Researcher: How can a small binder grip a surface that mixes an exposed strand edge, nonpolar patches and charged side chains? The target is glutaredoxin, and the binder is a 79-residue minibinder.

Target sequence: MDNTIKKIKEQIKKNLIILYMKGSPEHPKCGFSAQISQILCNSGFRFAYIDVLENPDIRLKLPEFANWPTFPQLWINGNLIGGCDIVTQMHKNGELIPLISNALKSATPNE

Starting binder: DYRDLKRLTIEQLKDDIADMKEELERAKRGEISPTLSAYIGGKAYPEPIENMEEERQKRIKGIELLISLYEKFLKEKEQ

The two are predicted to dock like this:
């Protein structure tokens, strides 16, 4: 198994919510990353993030692993939810917060 | 199979190589950030690096491999 793929699998397994983005929530480097990270920041949920511009191995390998060609990528409970457009639409439809809440209950029943 | 790399233009490959060479020099100088951060209550909490020198060497080797791969695709496209 590729060391980068192993790292990605561990990241998405260990972190209920993880955002792979260009830049950081405090300093996003593209508008799509800015928009999706703002949605997550406003949600109040704790999340992990990785700046793929500083991690070329993940930048190269994640699109192939995910079968999803672009950044940002939002992963919840080990599953790719989508990029900026999909996550924005789910947020507008009131679907994102329940998805996160249900994933939190399923992953950690007593937490 | 590197499908995403095959779709890159010559200019995109050159830009990515330049970015990776810059990151390689930062890593050689010891200028590395933790890969993962937690965002909690409006603030970032970087995960500590357990072994700085080991992580630095892994990133150097990984970046060098990626540069070599990208340069191979660039050379093929320029022919």
């Amino acid at each position: 198994m590729d060391n980068t793929i192993k790292k990605i699998k561990e990241q998405i397994k260990k972190n209920l919510i993880i955002l792979y983005m260009k830049g950081s929530p405090e300093h996003p480097k593209c508008g799509f990353s800015a928009q999706i990270s703002q949605i997550l920041c406003n949600s109040g949920f704790r999340f992990a993030y990785i700046d793929v511009l500083e991690n070329p191995d993940i930048r190269l390998k994640l699109p192939e692993f995910a079968n999803w060609p672009t950044f940002p990528q939002l992963w919840i409970n080990g599953n790719l939810i989508g990029g900026c457009d999909i996550v924005t639409q789910m947020h507008k439809n009131g679907e994102l917060i329940p998805l996160i809440s249900n994933a939190l209950k399923s992953a950690t029943p007593n937490e | 199979d590197y499908r995403d790399l095959k779709r890159l233009t010559i200019e995109q490959l050159k830009d990515d190589i330049a970015d990776m060479k810059e990151e390689l020099e930062r890593a050689k100088r010891g200028e590395i950030s933790p890969t993962l951060s937690a965002y909690i209550g409006g603030k970032a909490y970087p995960e500590p690096i357990e072994n700085m020198e080991e992580e630095r060497q892994k990133r150097i080797k990984g970046i060098e491999l990626l540069i070599s791969l990208y340069e191979k695709f660039l050379k093929e496209k320029e022919q």

Modeller: It has to replace the hydrogen bonds that polar groups make with water while covering nonpolar surface. All structures and binding effects here are computed, not measured. At the start, the binder's first strand pairs with target Phe47 and Tyr49, the preceding loop rests on target Ile50, and the second helix covers target Pro56 and Leu60.

Researcher: What's the binding verdict on p.Thr35Lys, in that binder loop?

Modeller: Unfavorable: weaker predicted binding. Threonine touches target Ile50 and hydrogen-bonds to target Asn55. Lysine yields no reliable pose, so I can only infer that a short polar side chain fits better.

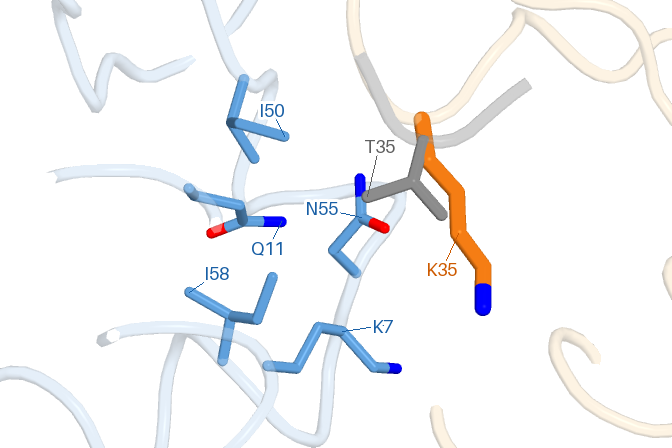
The change p.Thr35Lys near target Ile50 and Asn55, with the old side chain gray, the new one orange and target residues blue. Throughout, dashed lines are the polar contacts of just the one model drawn; the description keeps to bonds found in a majority of the models.

Researcher: Is p.Leu66Trp, in the second helix, likely to harm binding?

Modeller: Yes, it is predicted to be harmful. Leucine lies against target Pro56 and Leu60. With tryptophan the placement is uncertain, perhaps because the ring is too bulky.

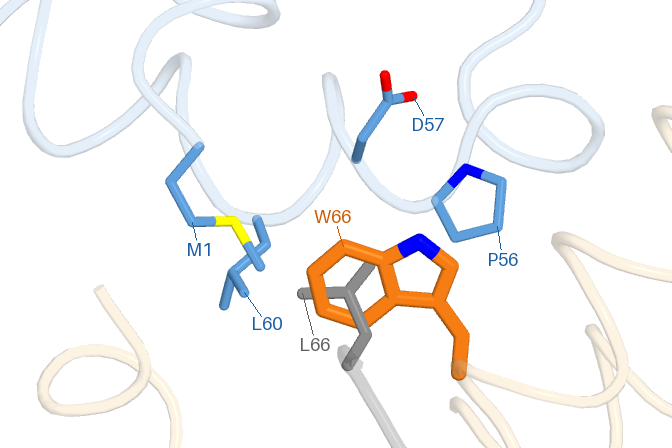
The change p.Leu66Trp near target Pro56, Asp57 and Leu60.

Researcher: If we make p.Glu23Met, in the first helix, do we lose affinity?

Modeller: No, predicted affinity rises greatly, and this becomes the running best. Glutamate only grazes target Leu53, whereas methionine rests against target Glu54. Removing a negative charge beside that acid plausibly helps. Elsewhere, binder Asp4 gains a salt bridge to target Arg59.

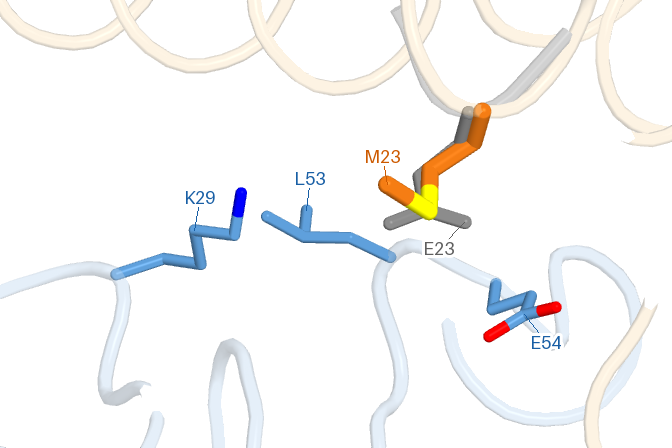
The change p.Glu23Met near target Leu53 and Glu54, with the old binder overlaid on the new pose.

Researcher: Give a verdict on p.Ser37Leu, in the first strand: tighter, looser or the same?

Modeller: Much looser, as modelled. Both residues pair with the backbone of target Tyr49, but neighboring contacts disappear, including binder Tyr39 with target Cys41 and binder Ala44 with target Tyr49. The local contacts don't explain why.

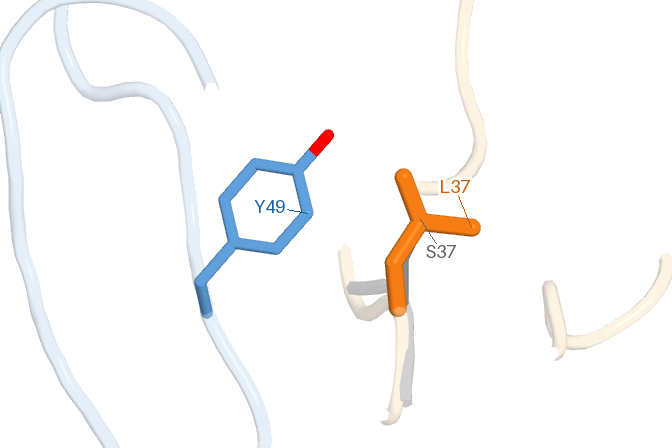
The change p.Ser37Leu beside target Tyr49.

Researcher: What's the verdict on p.Leu66Trp now that the binder carries Met23?

Modeller: Unfavorable: far weaker predicted binding. Leucine here touches target Pro56, Arg59 and Leu60, while tryptophan again leaves the pose unresolved.

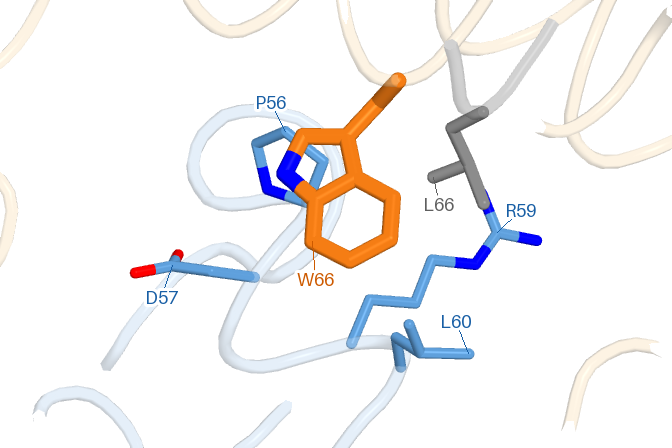
The change p.Leu66Trp near target Pro56, Arg59 and Leu60.

Researcher: Is the loop change p.Leu36Tyr likely to be harmful?

Modeller: Yes, very harmful in the prediction. Tyrosine keeps leucine's contacts with target Ala48 and Ile50 and adds a hydrogen bond to target Lys14. However, binder Thr35 loses target Ile50 and binder Ala44 loses target Tyr49, suggesting that the ring displaces its neighbors.

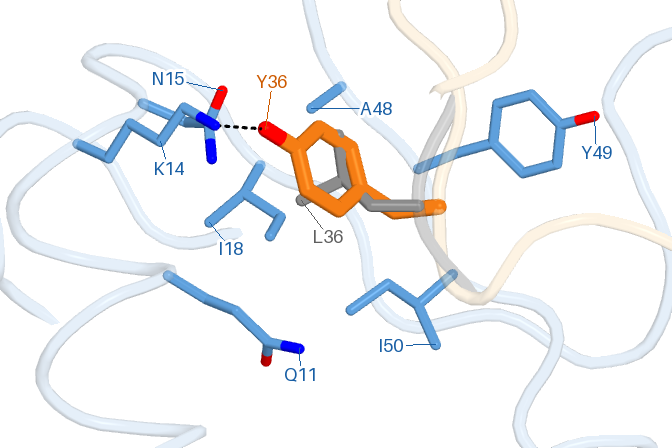
The change p.Leu36Tyr near target Lys14, Ala48 and Ile50.

Researcher: If we make p.Asp4Trp, in the N-terminal loop, do we lose affinity?

Modeller: Yes, computed affinity falls. Tryptophan keeps contact with target Pro63 and Pro69 and reaches target Leu60, but gives up aspartate's salt bridge to target Arg59, which pairs with binder Asp16 instead. The added packing apparently doesn't compensate for the rearrangement.

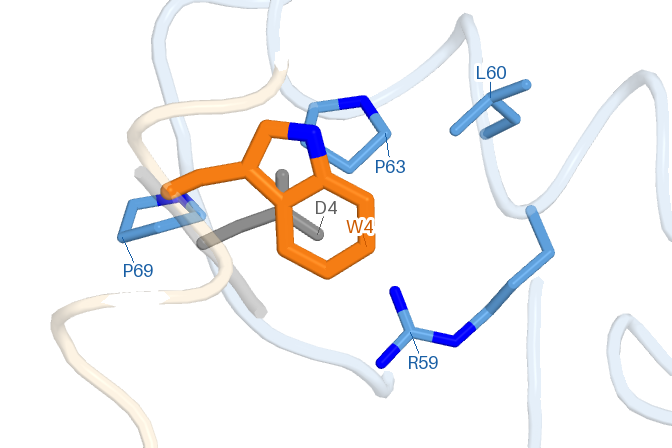
The change p.Asp4Trp near target Arg59, Leu60, Pro63 and Pro69.

Researcher: Tighter, looser or the same with p.Asp16Lys, in the first helix?

Modeller: Far looser, by prediction. Aspartate forms a salt bridge with target Lys22 and touches target Leu53. Lysine finds no lasting partner, probably because like charges repel, and binder Asp4 loses its contacts too.

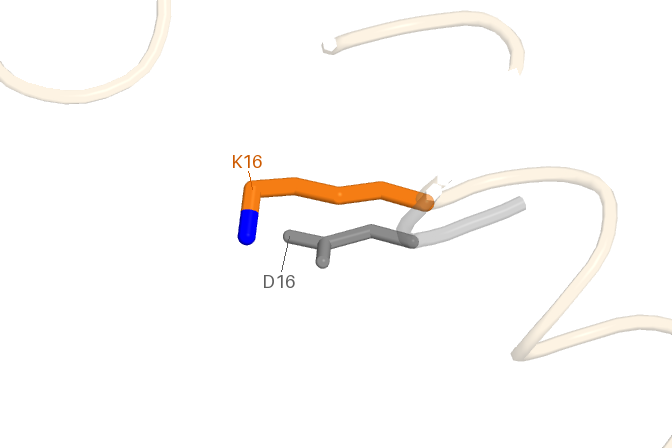
The change p.Asp16Lys, with the old binder overlaid on the new pose and no target residue near enough to draw.

Researcher: What's the verdict on p.Tyr2Glu, near the N-terminus?

Modeller: Unfavorable: binding is expected to weaken. Tyrosine leans on target Leu60, whereas glutamate makes no stable contact. A carboxylate is presumably a poor partner for leucine.

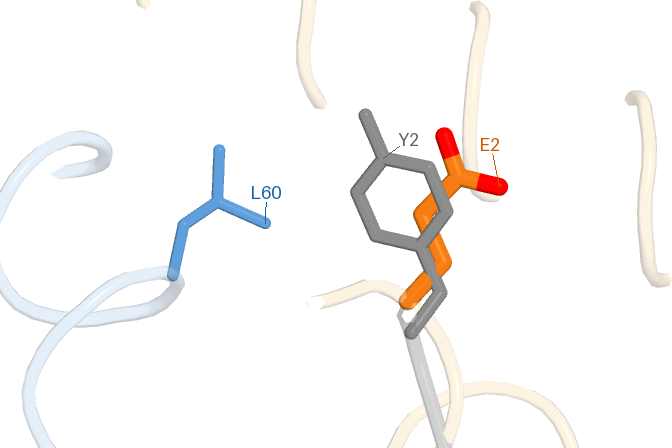
The change p.Tyr2Glu beside target Leu60.

Researcher: Are p.Asp4Met and p.Ser37Tyr together likely to be harmful?

Modeller: No, they are predicted to be beneficial, and both join the running best. Methionine gives up the salt bridge to target Arg59 but nestles among target Pro63, Glu64, Asn67, Trp68 and Pro69. Binder Arg3 and Leu5 also gain contacts, while binder Tyr37 keeps serine's pairing with target Tyr49. This trial cannot credit either change alone.

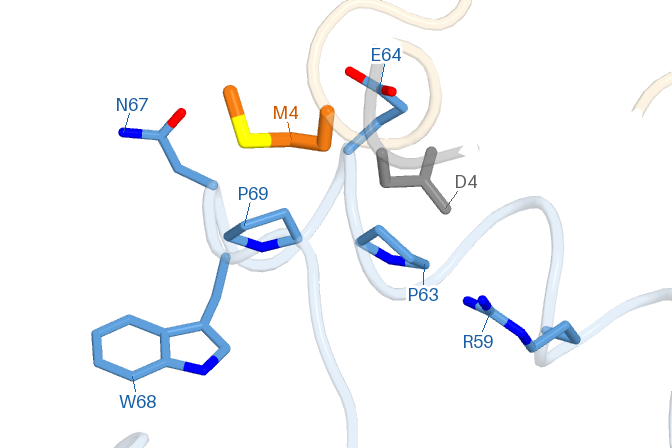
The change p.Asp4Met near target Pro63, Glu64, Trp68 and Pro69.

Researcher: If we make p.Leu36Ile, do we lose affinity?

Modeller: Yes, modelled affinity falls. Both isomers touch target Ala48 and Ile50, but binder Thr35 slips off the latter. Branching close to the backbone may shift the loop.

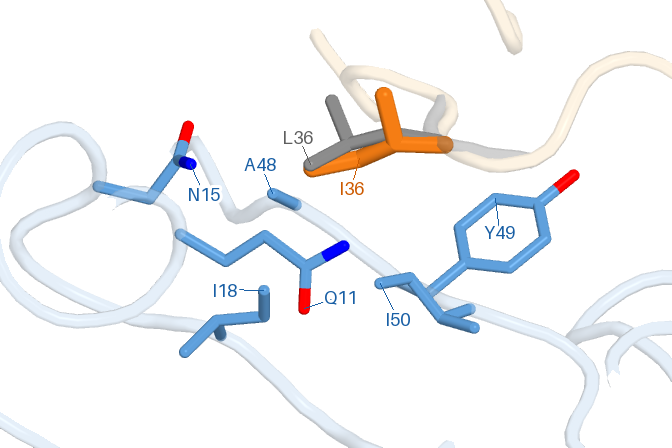
The change p.Leu36Ile near target Ala48 and Ile50.

Researcher: Give a verdict on p.Ile40Tyr, in the first strand: tighter, looser or the same?

Modeller: About the same, as predicted, so isoleucine stays. Either side chain lies against target Arg46, and the ring finds no additional partner.

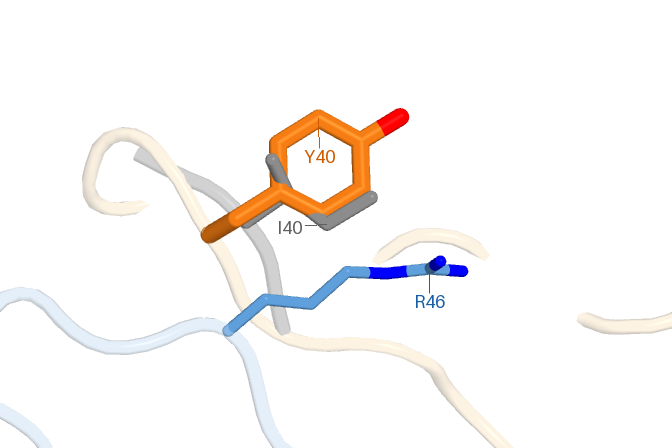
The change p.Ile40Tyr beside target Arg46.

Researcher: What's the verdict on p.Ile32Arg in the loop with p.Tyr39Thr in the strand?

Modeller: Unfavorable: much weaker computed binding. Arginine loses isoleucine's faint contact with target Glu54. Tyrosine spans target Pro25, Cys41, Phe47 and Tyr49, whereas threonine merely brushes target Arg46 and loses the backbone bond to target Phe47. Losing the ring seems the likelier cause, though neither change is isolated.

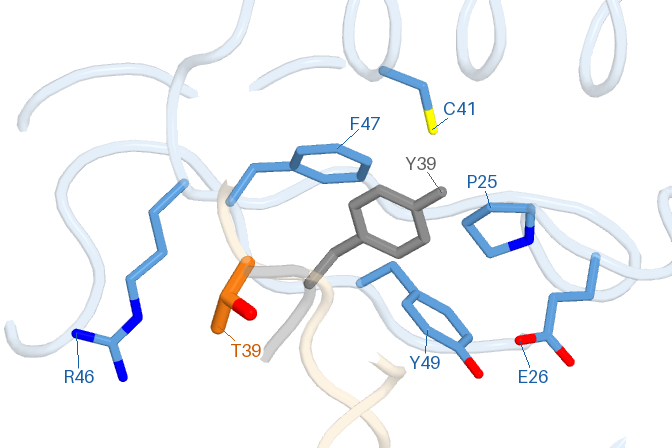
The change p.Tyr39Thr near target Pro25, Cys41, Phe47 and Tyr49.

Researcher: Is p.Met4Trp likely to be harmful?

Modeller: Yes, harm is predicted. Tryptophan hydrogen-bonds to the backbone of target Leu60 but lacks methionine's contacts with target Asn67 and Trp68. Binder Arg3 and Leu5 lose contacts as well. A rigid ring may follow this surface less well than a flexible chain.

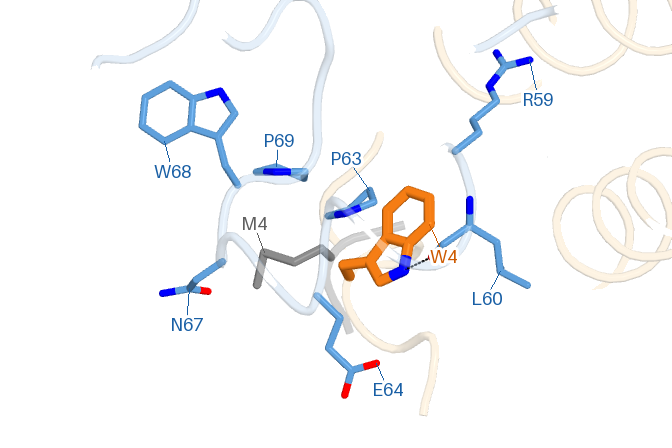
The change p.Met4Trp near target Leu60, Pro63, Asn67 and Trp68.

Researcher: If we make p.Tyr37Val with p.Ile63Leu, do we lose affinity?

Modeller: No, predicted affinity is roughly kept, and neither is carried forward. Valine preserves the strand pairing with target Tyr49, and leucine, in the second helix, preserves contact with target Pro56. In this combination, binder position 37 apparently needs no ring.

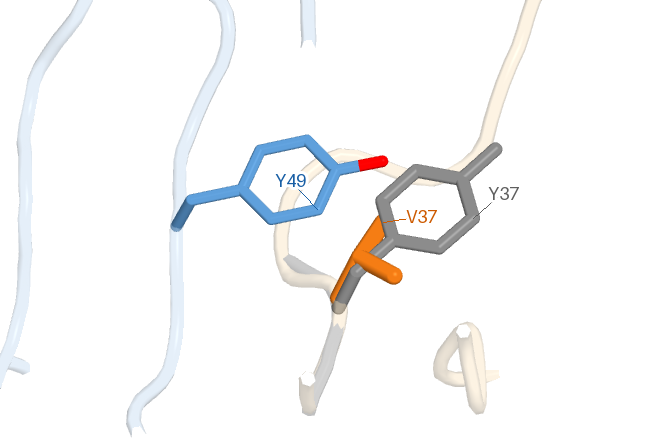
The change p.Tyr37Val beside target Tyr49.

Researcher: Tighter, looser or the same with p.Leu5Asp, in the N-terminal loop?

Modeller: Far looser in the prediction. Leucine covers target Leu60 and Pro63, while aspartate hardly reaches the former. Backbone hydrogen bonds from binder residues 3 to 5 to target Glu64 vanish too. A charge facing nonpolar surface probably unseats the loop.

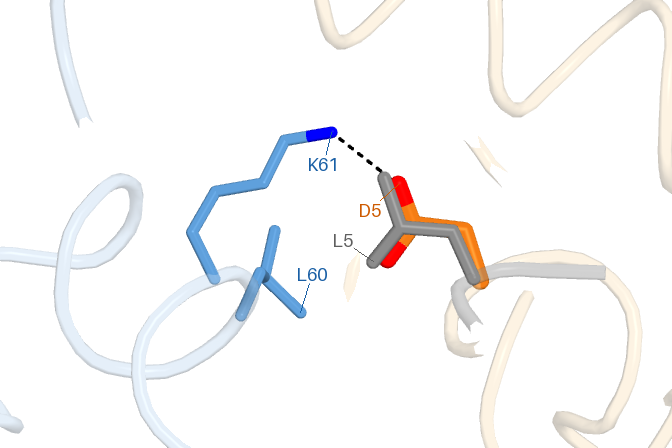
The change p.Leu5Asp near target Leu60 and Lys61, with the old binder overlaid on the new pose.

Researcher: What's the binding verdict on p.Ile63Tyr?

Modeller: Favorable: stronger predicted binding, making this the running best. Tyrosine retains isoleucine's contact with target Pro56 and adds hydrogen bonds to the backbone of target Leu53 and Glu54. These plausibly outweigh losses elsewhere, including binder Glu22's salt bridge to target Lys29.

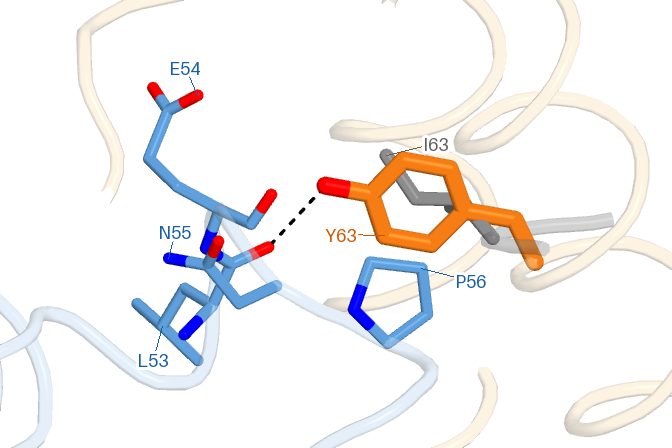
The change p.Ile63Tyr near target Leu53, Glu54 and Pro56.

Researcher: Is p.Gly62Tyr, next door in that helix, likely to be harmful?

Modeller: No, it is expected to be neutral, so glycine stays. Glycine skims target Pro56, while tyrosine covers target Pro56, Asp57 and Leu60. However, binder Tyr63 loses its hydrogen bond to target Glu54, which may cancel the gain.

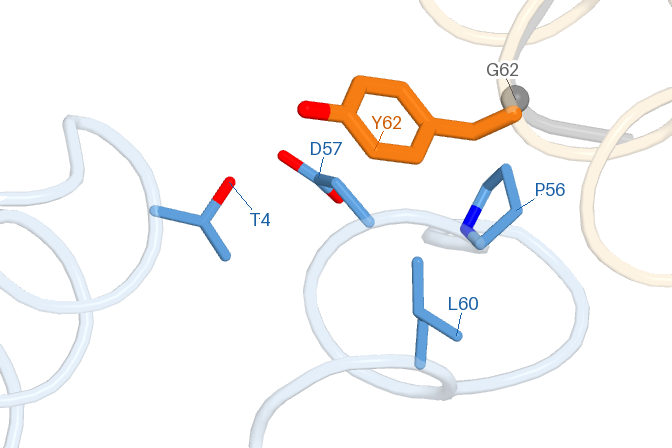
The change p.Gly62Tyr near target Pro56, Asp57 and Leu60.

Researcher: If we make p.Asp16Glu, do we lose affinity?

Modeller: No, computed affinity is about the same, and aspartate stays. Both acids form salt bridges with target Lys22 and Arg59, suggesting that charge matters more than length here.

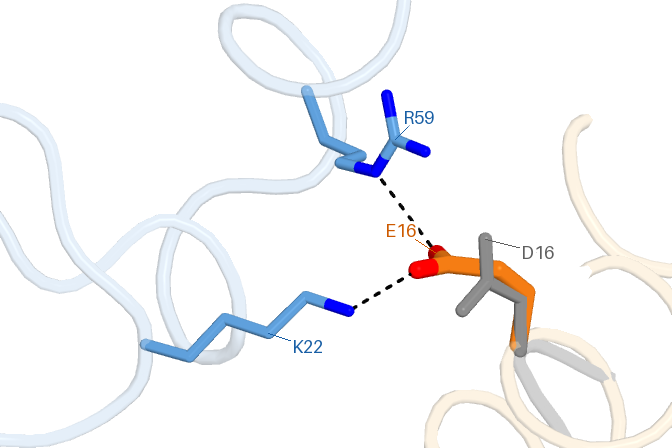
The change p.Asp16Glu near target Lys22 and Arg59.

Researcher: Which design ranks best overall?

Modeller: The one carrying p.Asp4Met, p.Glu23Met, p.Ser37Tyr and p.Ile63Tyr. It is predicted to bind far better than the start, with a confidently modelled interface.

Its sequence: DYRMLKRLTIEQLKDDIADMKEMLERAKRGEISPTLYAYIGGKAYPEPIENMEEERQKRIKGYELLISLYEKFLKEKEQ

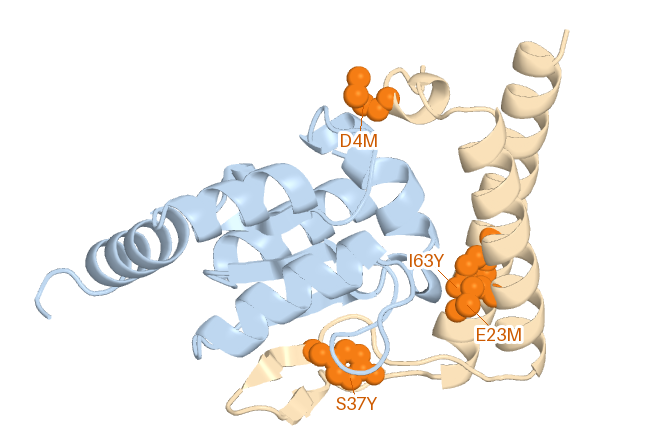
The whole final complex, with the target pale blue, the binder pale orange and side chains that differ from the start as orange spheres.

Researcher: What does this target want from a binder?

Modeller: The predictions favor a strand paired with target Phe47 and Tyr49 through binder positions 39 and 37, probably with an aromatic ring at 39, and preceded by binder Thr35 and Leu36. On the binder's helices, they favor an acid at 16 facing target Lys22 and Arg59, methionine at 23 beside target Glu54, tyrosine at 63 to reach the target backbone, and leucine at 66. In its N-terminal loop, they favor Tyr2, Met4 and Leu5, which supply nonpolar surface to the patch around target Leu60 and Pro63.

On the binder, they disfavor lysine at 16 or 35, acids at 2 or 5, tryptophan at 4 or 66, and tyrosine or isoleucine at 36. Leucine at 37 also fares badly, although tyrosine and valine are accommodated in paired changes. Extra bulk at 40 or 62 brings no predicted benefit, so judge each new contact alongside those it displaces.